# A minibinder against a PBP domain-containing protein

The starting design is a 63-residue minibinder that lays two helices and their adjoining loops against its target, a PBP domain-containing protein from the Terrabacteria group. All structures and outcomes here are computed rather than measured, so real binding may differ.

Target sequence: MKKLWSLVFIVALMMVACGGNPEEPPAEEAGSGDSQSLILATTTSTEDSGLLTFILPGFEEEVDATVEVVAVGTGQALQLGEDGNADVLLVHARAREDAFMDAGHGTRREDVMYNDFVIVGPAADPAGISGMADAAAAFAAIAGAEAPFVSRGDDSGTHTKEKTIWAEAGIEPAGDWYNSAGQGMGAVLTIADEEGAYTLSDRATYLARTLEGTELEILVEGDPILFNPYGVIAVNPEKGDHIKADLANQFIDWLISVPAQEMIGQFGIEEFGGPLFTPDSEPWRAAQE

Starting design: MISEKNFTLEQYFEVIALVKEYLKIKYPGGDYDINDVEDEIDKFFEMTEEEQAEFIKFIKENR

Modelled complex:
């Protein structure tokens, strides 16, 4: 029942995208000499970043394969894996990835990369946080100085991360120094720039703003609490004979390899003046020693 | 109820469209990004049926 429903799901997605009748399931297409097809389930933010368009051609040419990207929400990507409707996952929800692996839905997980948040603020740095390694200590210094801070205040992922850092510092921010703006990241960066205030930003939005000019500087970065790590997971082939387990492992081996990791680290430099993702695979880290 | 375990592709694409309408209301001038879209998709699928109905009603009333 799940396999049939899941096949209709994949076929229905293809039909909606193409606007035509679905192709028959390719049960007979496993012959040698045909191009291989790998189903990668990932998140909408990963697809919309442009990263996969930048890196996937390297894999597809190396192994004469097509990577079919299914970009959905976090829970839907994991559910596609649970149902056996993807070969490999690329996601950034570590706790849910742990549960997925503990339940036996994946056979292998590797670290790939992370993107991150940064604490930005005025060059004058009235709270003296520049170069601190501990984000919670930096927040404590900002609060102790009652230095202007602008929060998104909107229950976004950025605001959730900010609240985590305040909680680590043991602080409930309040008072005239703390502006809970209820606005998007671009607007908050504008307010912080105009007021000479601190804020928490994702790196990509800050870099994009530097192209237009800003007085804000990155003052604190590199604390693991600021990281958003990505994992790649091979779906367990016990879920069905259609699972391309060997191709999934080839994809993972390629993605974590030093050459692919170098491509990941180059992504965004030309357009934004800095990388949007930081390589983090075990082979990459070993090669940096 | 639409959830992570009970959705069709048609329902999923409807959710994406609703989320983008909501974000245009919440962030005038389009001051939202790809992370905001994903966050709201994830939130929607964690909502109860009543919360989803209220979300949809809010969007329709503020178009």
């Amino acid at each position: 029942m799940k396999k049939l429903w899941s096949l209709v799901f994949i076929v229905a997605l293809m039909m909606v995208a193409c606007g035509g009748n679905p192709e028959e399931p390719p049960a007979e297409e496993a012959g040698s000499g045909d191009s291989q097809s790998l189903i990668l389930a990932t998140t909408t933010s990963t697809e919309d970043s442009g990263l996969l368009t930048f890196i996937l051609p390297g894999f597809e040419e190396e192994v004469d394969a097509t990577v079919e990207v299914v970009a959905v929400g976090t829970g839907q990507a994991l559910q596609l894996g649970e149902d056996g409707n993807a070969d490999v996952l690329l996601v950034h929800a570590r706790a849910r990835e742990d549960a997925f692996m503990d339940a036996g839905h994946g056979t292998r997980r590797e670290d790939v990369m992370y993107n991150d948040f940064v604490i930005v603020g005025p060059a004058a740095d009235p709270a003296g946080i520049s170069g601190m390694a501990d984000a919670a200590a930096a927040f404590a210094a900002i609060a102790g100085a009652e230095a202007p801070f602008v929060s998104r205040g909107d229950d976004s992922g950025t605001h959730t991360k900010e609240k985590t850092i305040w909680a680590e510092a043991g602080i409930e921010p309040a008072g005239d120094w703390y502006n809970s703006a209820g606005q998007g990241m671009g607007a908050v960066l504008t307010i912080a720039d105009e007021e000479g205030a601190y804020t928490l930003s994702d790196r990509a939005t800050y870099l994009a703003r530097t192209l237009e000019g800003t007085e804000l500087e990155i003052l604190v970065e590199g604390d693991p609490i600021l990281f958003n790590p990505y994992g790649v997971i091979a779906v367990n082939p016990e879920k069905g004979d259609h699972i391309k387990a060997d191709l999934a492992n080839q994809f993972i081996d390629w993605l974590i390899s030093v050459p692919a990791q170098e491509m990941i680290g180059q992504f965004g430099i030309e357009e934004f003046g800095g990388p949007l993702f930081t390589p983090d695979s075990e082979p990459w880290r070993a090669a940096q020693e | 109820m639409i959830s992570e375990k009970n959705f069709t592709l048609e329902q999923y694409f409807e959710v994406i469209a609703l989320v983008k309408e909501y974000l245009k209301i919440k962030y005038p001038g389009g001051d939202y990004d790809i992370n905001d879209v994903e966050d709201e998709i994830d939130k929607f699928f964690e909502m109860t049926e009543e919360e989803q109905a209220e979300f949809i009603k809010f969007i329709k009333e503020n178009r």

The binder's helix 2 presents a row of acidic side chains to a polar site that includes target Thr43 to Ser45, Thr74, His92 and Arg152. Helix 1 passes target Val72 and Gln76, the loop between the helices lies along target Gln183 to Ala187, and the N-terminal loop reaches target Arg96.

## The polar site and its flanks

What happens when valine replaces Glu38 in the binder's helix 2?

E38V ranks far worse than the starting design. Glu38 hydrogen-bonds to target Thr43, Thr44, Ser45 and His92, including the backbone of Thr44 and Ser45. Valine is shorter and has no polar group to take over these bonds, which probably explains why the variant cannot be placed reliably on the target.

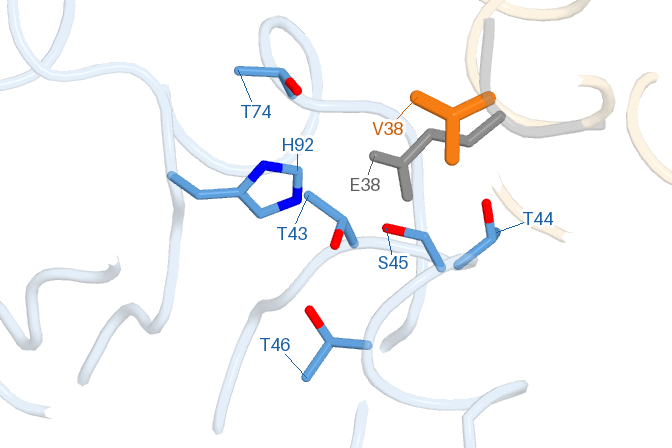
E38V, with the old side chain in gray, the new one in orange, and target residues including Thr43, Ser45 and His92 in blue. Only one of the repeated predictions is pictured each time, with dashes for its possible hydrogen bonds; the text follows the consensus of the predictions, so the two can differ.

How does lysine fare in place of Ile16 in the binder's helix 1?

I16K brings a predicted gain and becomes the current lead. Ile16 has no consistent partner, whereas the longer, positively charged lysine forms a salt bridge with target Asp48. The binder shifts and its Glu38 gives up a hydrogen bond to target Thr44, but the new charge pair appears to outweigh that cost.

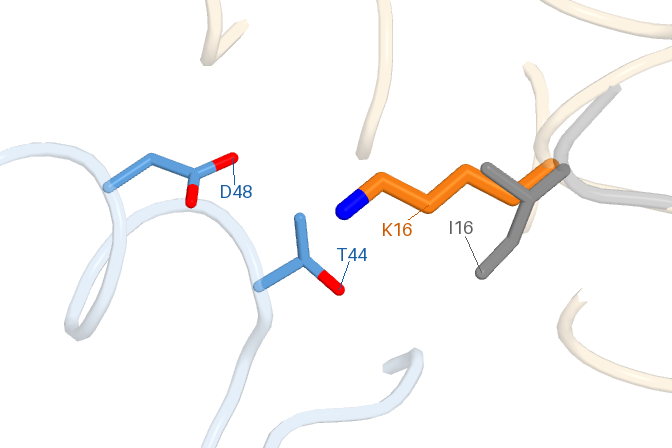
I16K beside target Thr44 and Asp48.

What does isoleucine do at the binder's Asp42, further along helix 2?

With D42I the modelled interface deteriorates sharply. Asp42 hydrogen-bonds to both the side chain and the backbone of target Thr74, while the nonpolar isoleucine finds no lasting contact. In the shifted pose, binder Leu9 rests against target Val70, but binder Glu38 loses its hold on target Thr43 and the Thr44 backbone. Asp42 may therefore also help keep the helix seated.

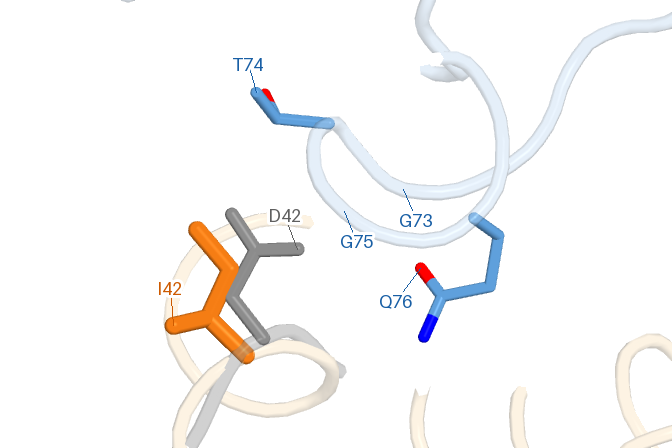
D42I with target Gly73, Thr74, Gly75 and Gln76.

## The acidic face of helix 2

What if binder Leu9 in helix 1 becomes isoleucine while Asp36 in helix 2 becomes tyrosine?

L9I/D36Y is a large predicted loss. In the current lead, Leu9 only grazes target Val70 and Val72, and Asp36 forms a salt bridge with target Arg152. The variant has no dependable bound arrangement. Removing the charge pair is a plausible cause, but this variant cannot separate the effects of its two substitutions.

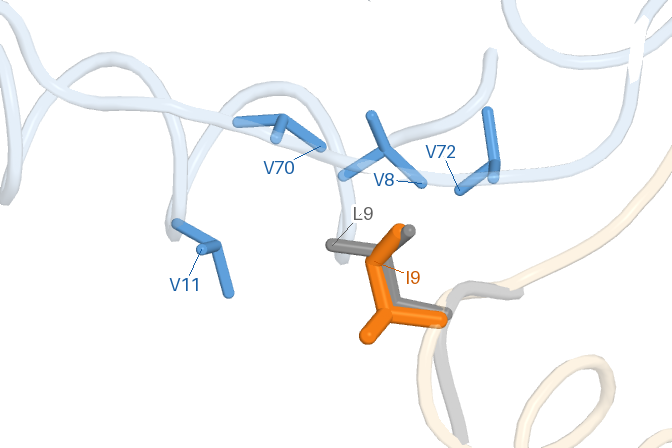
L9I near target Val70 and Val72, with the variant laid onto the earlier design's pose.

What follows from reversing the charge of binder Asp39?

D39K ranks far below the current lead. Asp39 hydrogen-bonds to the backbone of target Gly157, while lysine bonds to target Thr160 instead. Binder Lys43 also loses its bond to the backbone of target Asp155. A positive charge may be unwelcome here, one helical turn from Lys43 and facing the target loop that carries Arg152.

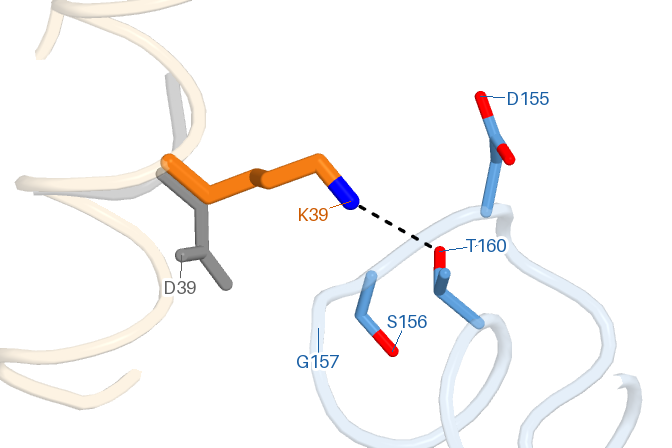
D39K alongside target Asp155, Ser156, Gly157 and Thr160.

How does glutamine compare with glutamate at binder position 38?

E38Q ranks worse. Glutamine still sits against target Thr43 and Ser45 and keeps the hydrogen bonds to Ser45 and the Thr44 backbone, but those to Thr43 and His92 disappear. The binder also moves, parting its Tyr12 from target Gln76 and its Ile34 from target Ser45, although its Leu9 and Lys16 gain some packing. Since the two side chains are nearly the same shape, the site seems to prefer a charged carboxylate, which accepts hydrogen bonds at both oxygens.

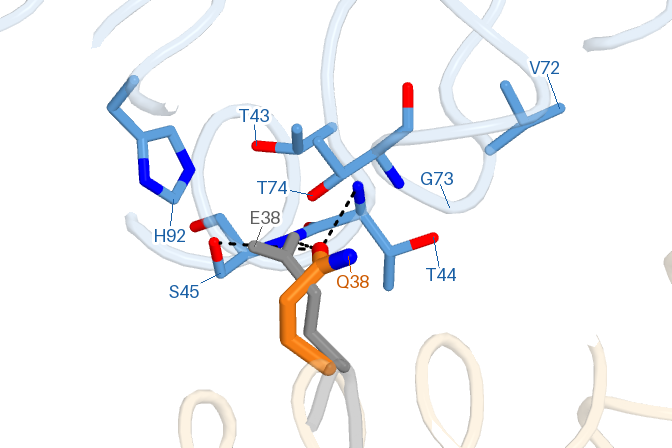
E38Q among target Thr43, Thr44, Ser45 and His92.

And what about an aromatic ring at the same position?

E38F produces a large predicted loss, and no trustworthy pose emerges. Phenylalanine is bulky and cannot reproduce glutamate's hydrogen bonds to target Thr43, Ser45 and His92. It would probably crowd these polar groups while leaving them without a partner.

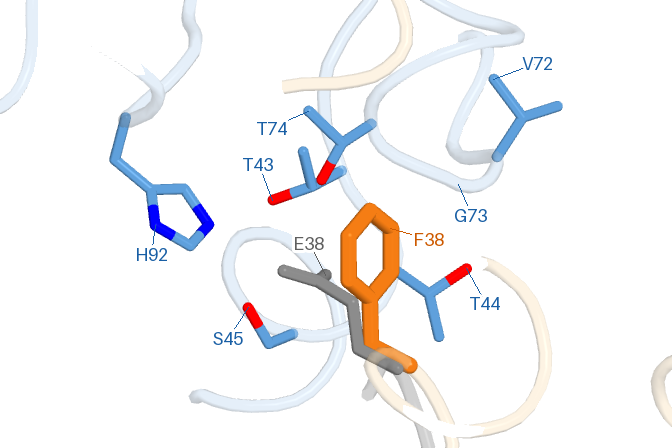
E38F superimposed on the earlier design's pose, with target Thr43, Ser45, Thr74 and His92.

## The connecting loop and adjoining helices

How does phenylalanine fare at binder Ile34, near the start of helix 2?

I34F ranks about the same, so the current lead keeps isoleucine. Either side chain lies against target Ser45, Asp48 and Ser49. This patch apparently has room for a larger hydrophobic group but offers it nothing extra.

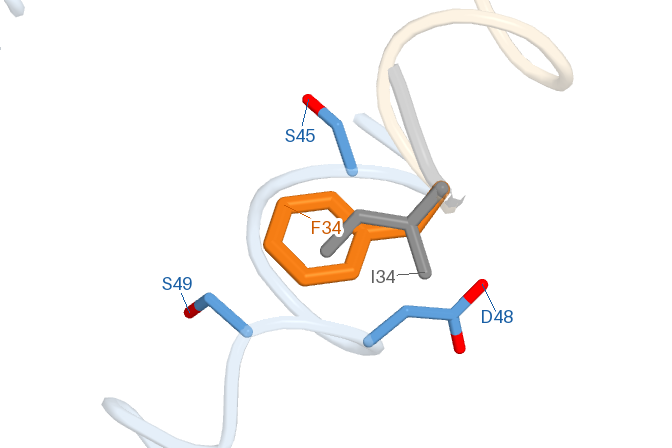
I34F against target Ser45, Asp48 and Ser49.

What happens when histidine replaces Asp31 in the binder's connecting loop?

D31H leaves the ranking essentially unchanged and is not carried forward. Asp31 nestles against target Gly184 and Gly186 and hydrogen-bonds to the backbone of Gly186 and Ala187, whereas histidine merely brushes Gly184. As the pose adjusts, binder Leu9 meets target Val70 and binder Tyr27 settles against target Asp154, which may offset the missing bonds.

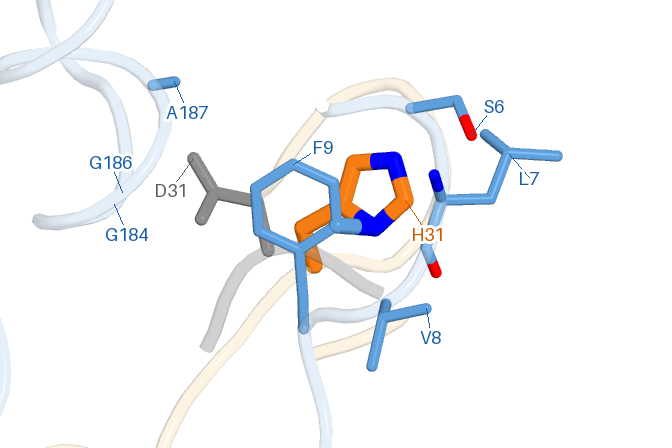
D31H with target residues including Gly184, Gly186 and Ala187.

What is the effect of proline at binder Glu38?

The modelled interface deteriorates severely with E38P, leaving the binder's position uncertain. Proline cannot supply glutamate's hydrogen bonds to target Thr43 to Ser45 and His92. It also lacks the backbone NH used within a helix, so it may distort helix 2 as well.

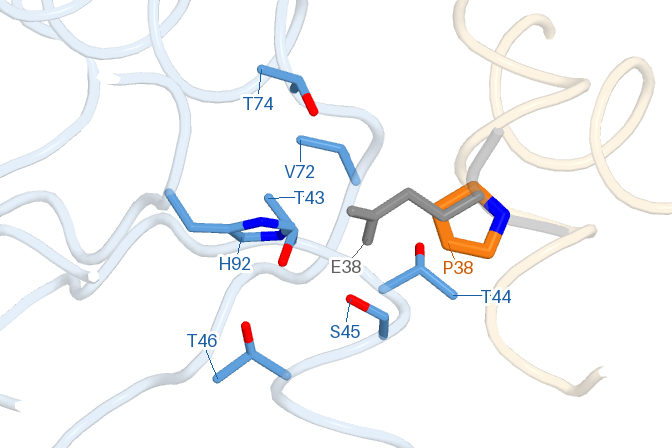
E38P overlaid on the earlier design's pose, near target Thr43, Thr44, Ser45 and His92.

How does leucine do at binder Asp39?

D39L is roughly neutral in the predictions, and aspartate stays. Leucine trades the backbone hydrogen bond to target Gly157 for packing against target Ser156, while binder Phe7 and Tyr12 shed some contacts. The Gly157 bond thus looks dispensable, which suggests that the loss with D39K owes more to the lysine introduced than to the aspartate removed.

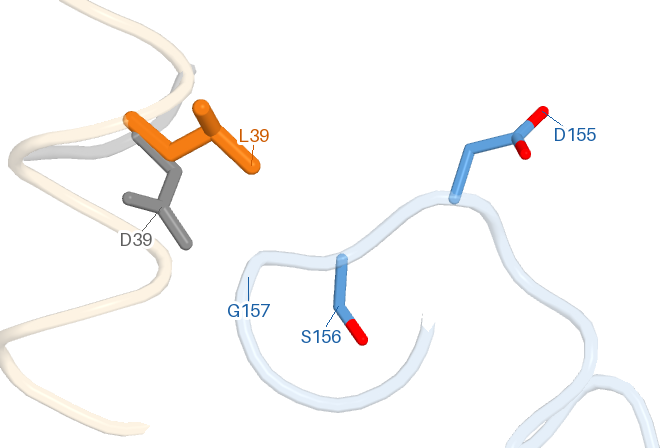
D39L next to target Asp155, Ser156 and Gly157.

What comes of pairing arginine at binder Lys26, in helix 1, with threonine at Asp33, in the loop?

K26R/D33T improves the modelled interface and becomes the current lead, retaining I16K. The pose shifts, and Arg26 hydrogen-bonds to the backbone of target Gly182, where Lys26 reaches that of target Asp154. Asp33 sits close to the similarly negative target Asp202, while the neutral Thr33 makes only glancing contact with target Met185, Asp202 and Thr205. Relief of charge repulsion is a reasonable explanation, but neither substitution is tested alone, so either or both could be responsible.

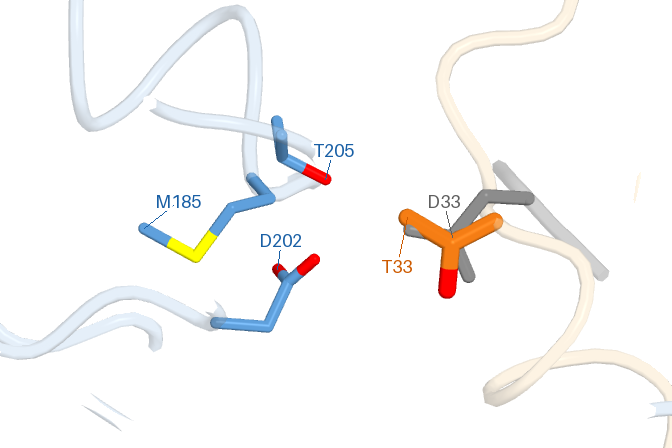
D33T near target Met185, Asp202 and Thr205.

What does methionine do at binder Asp31?

D31M ranks worse than the new lead. Methionine touches target Gly186 but loses the packing with Gly184 and the backbone bonds to Gly186 and Ala187. The binder shifts, and target Thr44 exchanges its contacts with binder Lys16 and Glu38 for a hydrogen bond to binder Tyr12. Aspartate plausibly suits the exposed NH groups at the start of this target helix. Yet histidine forgoes the same bonds without penalty in the earlier lead, so their absence alone does not explain the result.

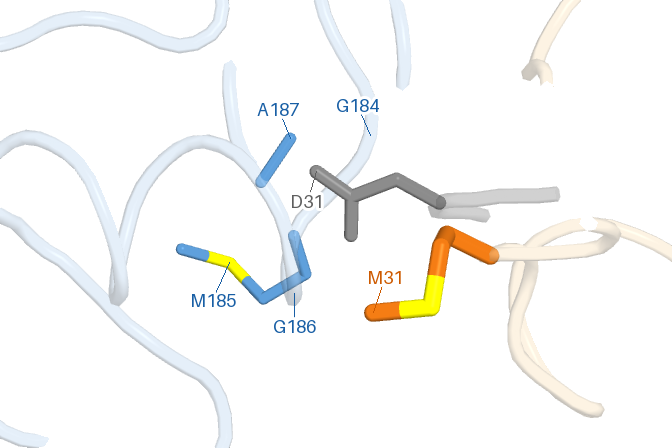
D31M beside target Gly184, Met185, Gly186 and Ala187.

## The N-terminal loop and the start of helix 2

What if Glu4, in the binder's N-terminal loop, is shortened to aspartate?

E4D gives a predicted gain and joins the current lead. Asp4 preserves the packing against target Gly75 and the salt bridge with target Arg96, and adds a hydrogen bond to target Gln76. Elsewhere, binder Lys5 and Phe7 leave target Gln79, and binder Tyr12 loses its bond to the backbone of target Gly73. The added bond and a less flexible side chain may more than compensate.

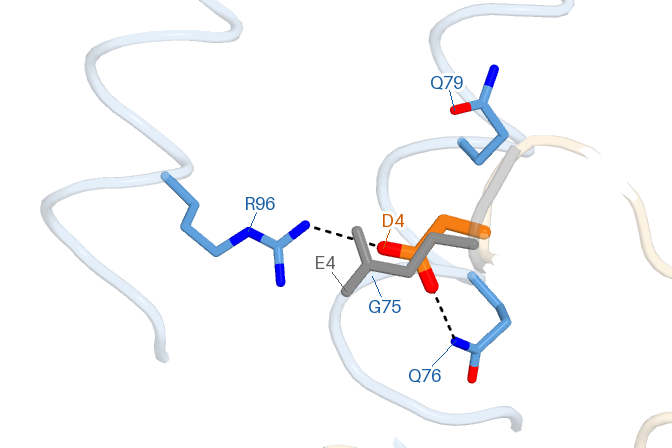
E4D with target Gly75, Gln76, Gln79 and Arg96.

How does asparagine compare with aspartate at binder position 36?

D36N ranks far worse, with no convincing placement on the target. Asparagine has almost the same shape but lacks the charge for the salt bridge to target Arg152. That points to the charge as the important feature, and suggests that D36Y could account for the earlier loss with L9I/D36Y.

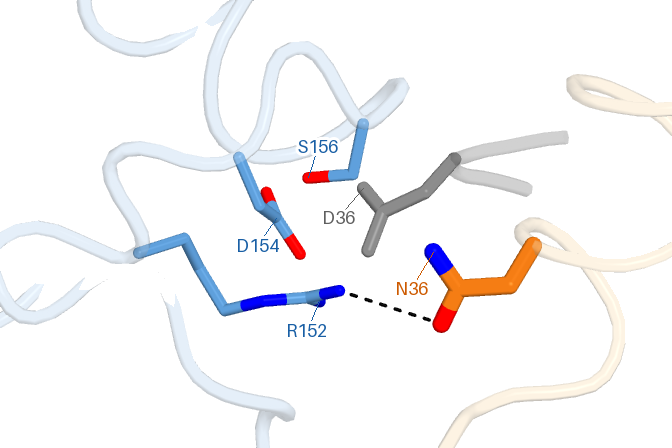
D36N facing target Arg152, Asp154 and Ser156.

What happens when glutamine takes the place of binder Ile34?

I34Q is a predicted loss. Glutamine stays against target Asp48 and hydrogen-bonds to its backbone, but gives up the packing with target Ser45 and Ser49. Since phenylalanine keeps that packing and holds its rank, covering the patch seems to matter more than adding a polar bond.

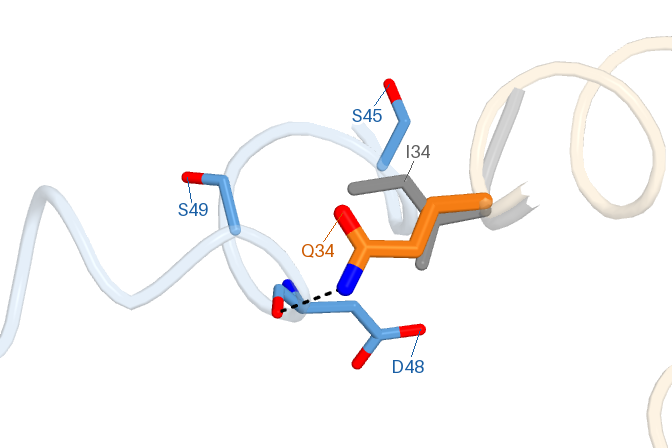
I34Q alongside target Ser45, Asp48 and Ser49.

## The whole interface

The best design of the series carries E4D/I16K/K26R/D33T. It ranks far better than the starting design, and its interface is predicted with confidence.

Final design: MISDKNFTLEQYFEVKALVKEYLKIRYPGGDYTINDVEDEIDKFFEMTEEEQAEFIKFIKENR

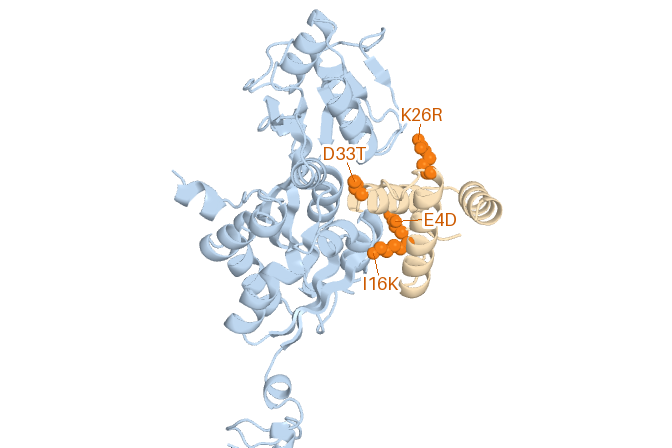
The final complex, with the target in pale blue, the binder in pale orange and the side chains that differ from the start as orange spheres.

So what does this target want from a binder?

Above all, the predictions favor carboxylates on helix 2: Glu38 for target Thr43 to Ser45 and His92, Asp36 for target Arg152, and Asp42 for target Thr74. Every replacement tried at these positions ranks worse, including the closely matched amides at 36 and 38.

Around that core, they favor binder Lys16 opposite target Asp48, the short acidic Asp4 by target Gln76 and Arg96, and a hydrophobic isoleucine or phenylalanine at binder position 34. Binder Arg26 and Thr33 are favored as a pair, which takes a negative charge away from target Asp202.

Binder positions 31 and 39 allow some freedom, tolerating histidine and leucine respectively in place of aspartate. The predictions argue against methionine at 31, glutamine at 34, lysine at 39 and, most consistently, giving up the acids at 36, 38 or 42.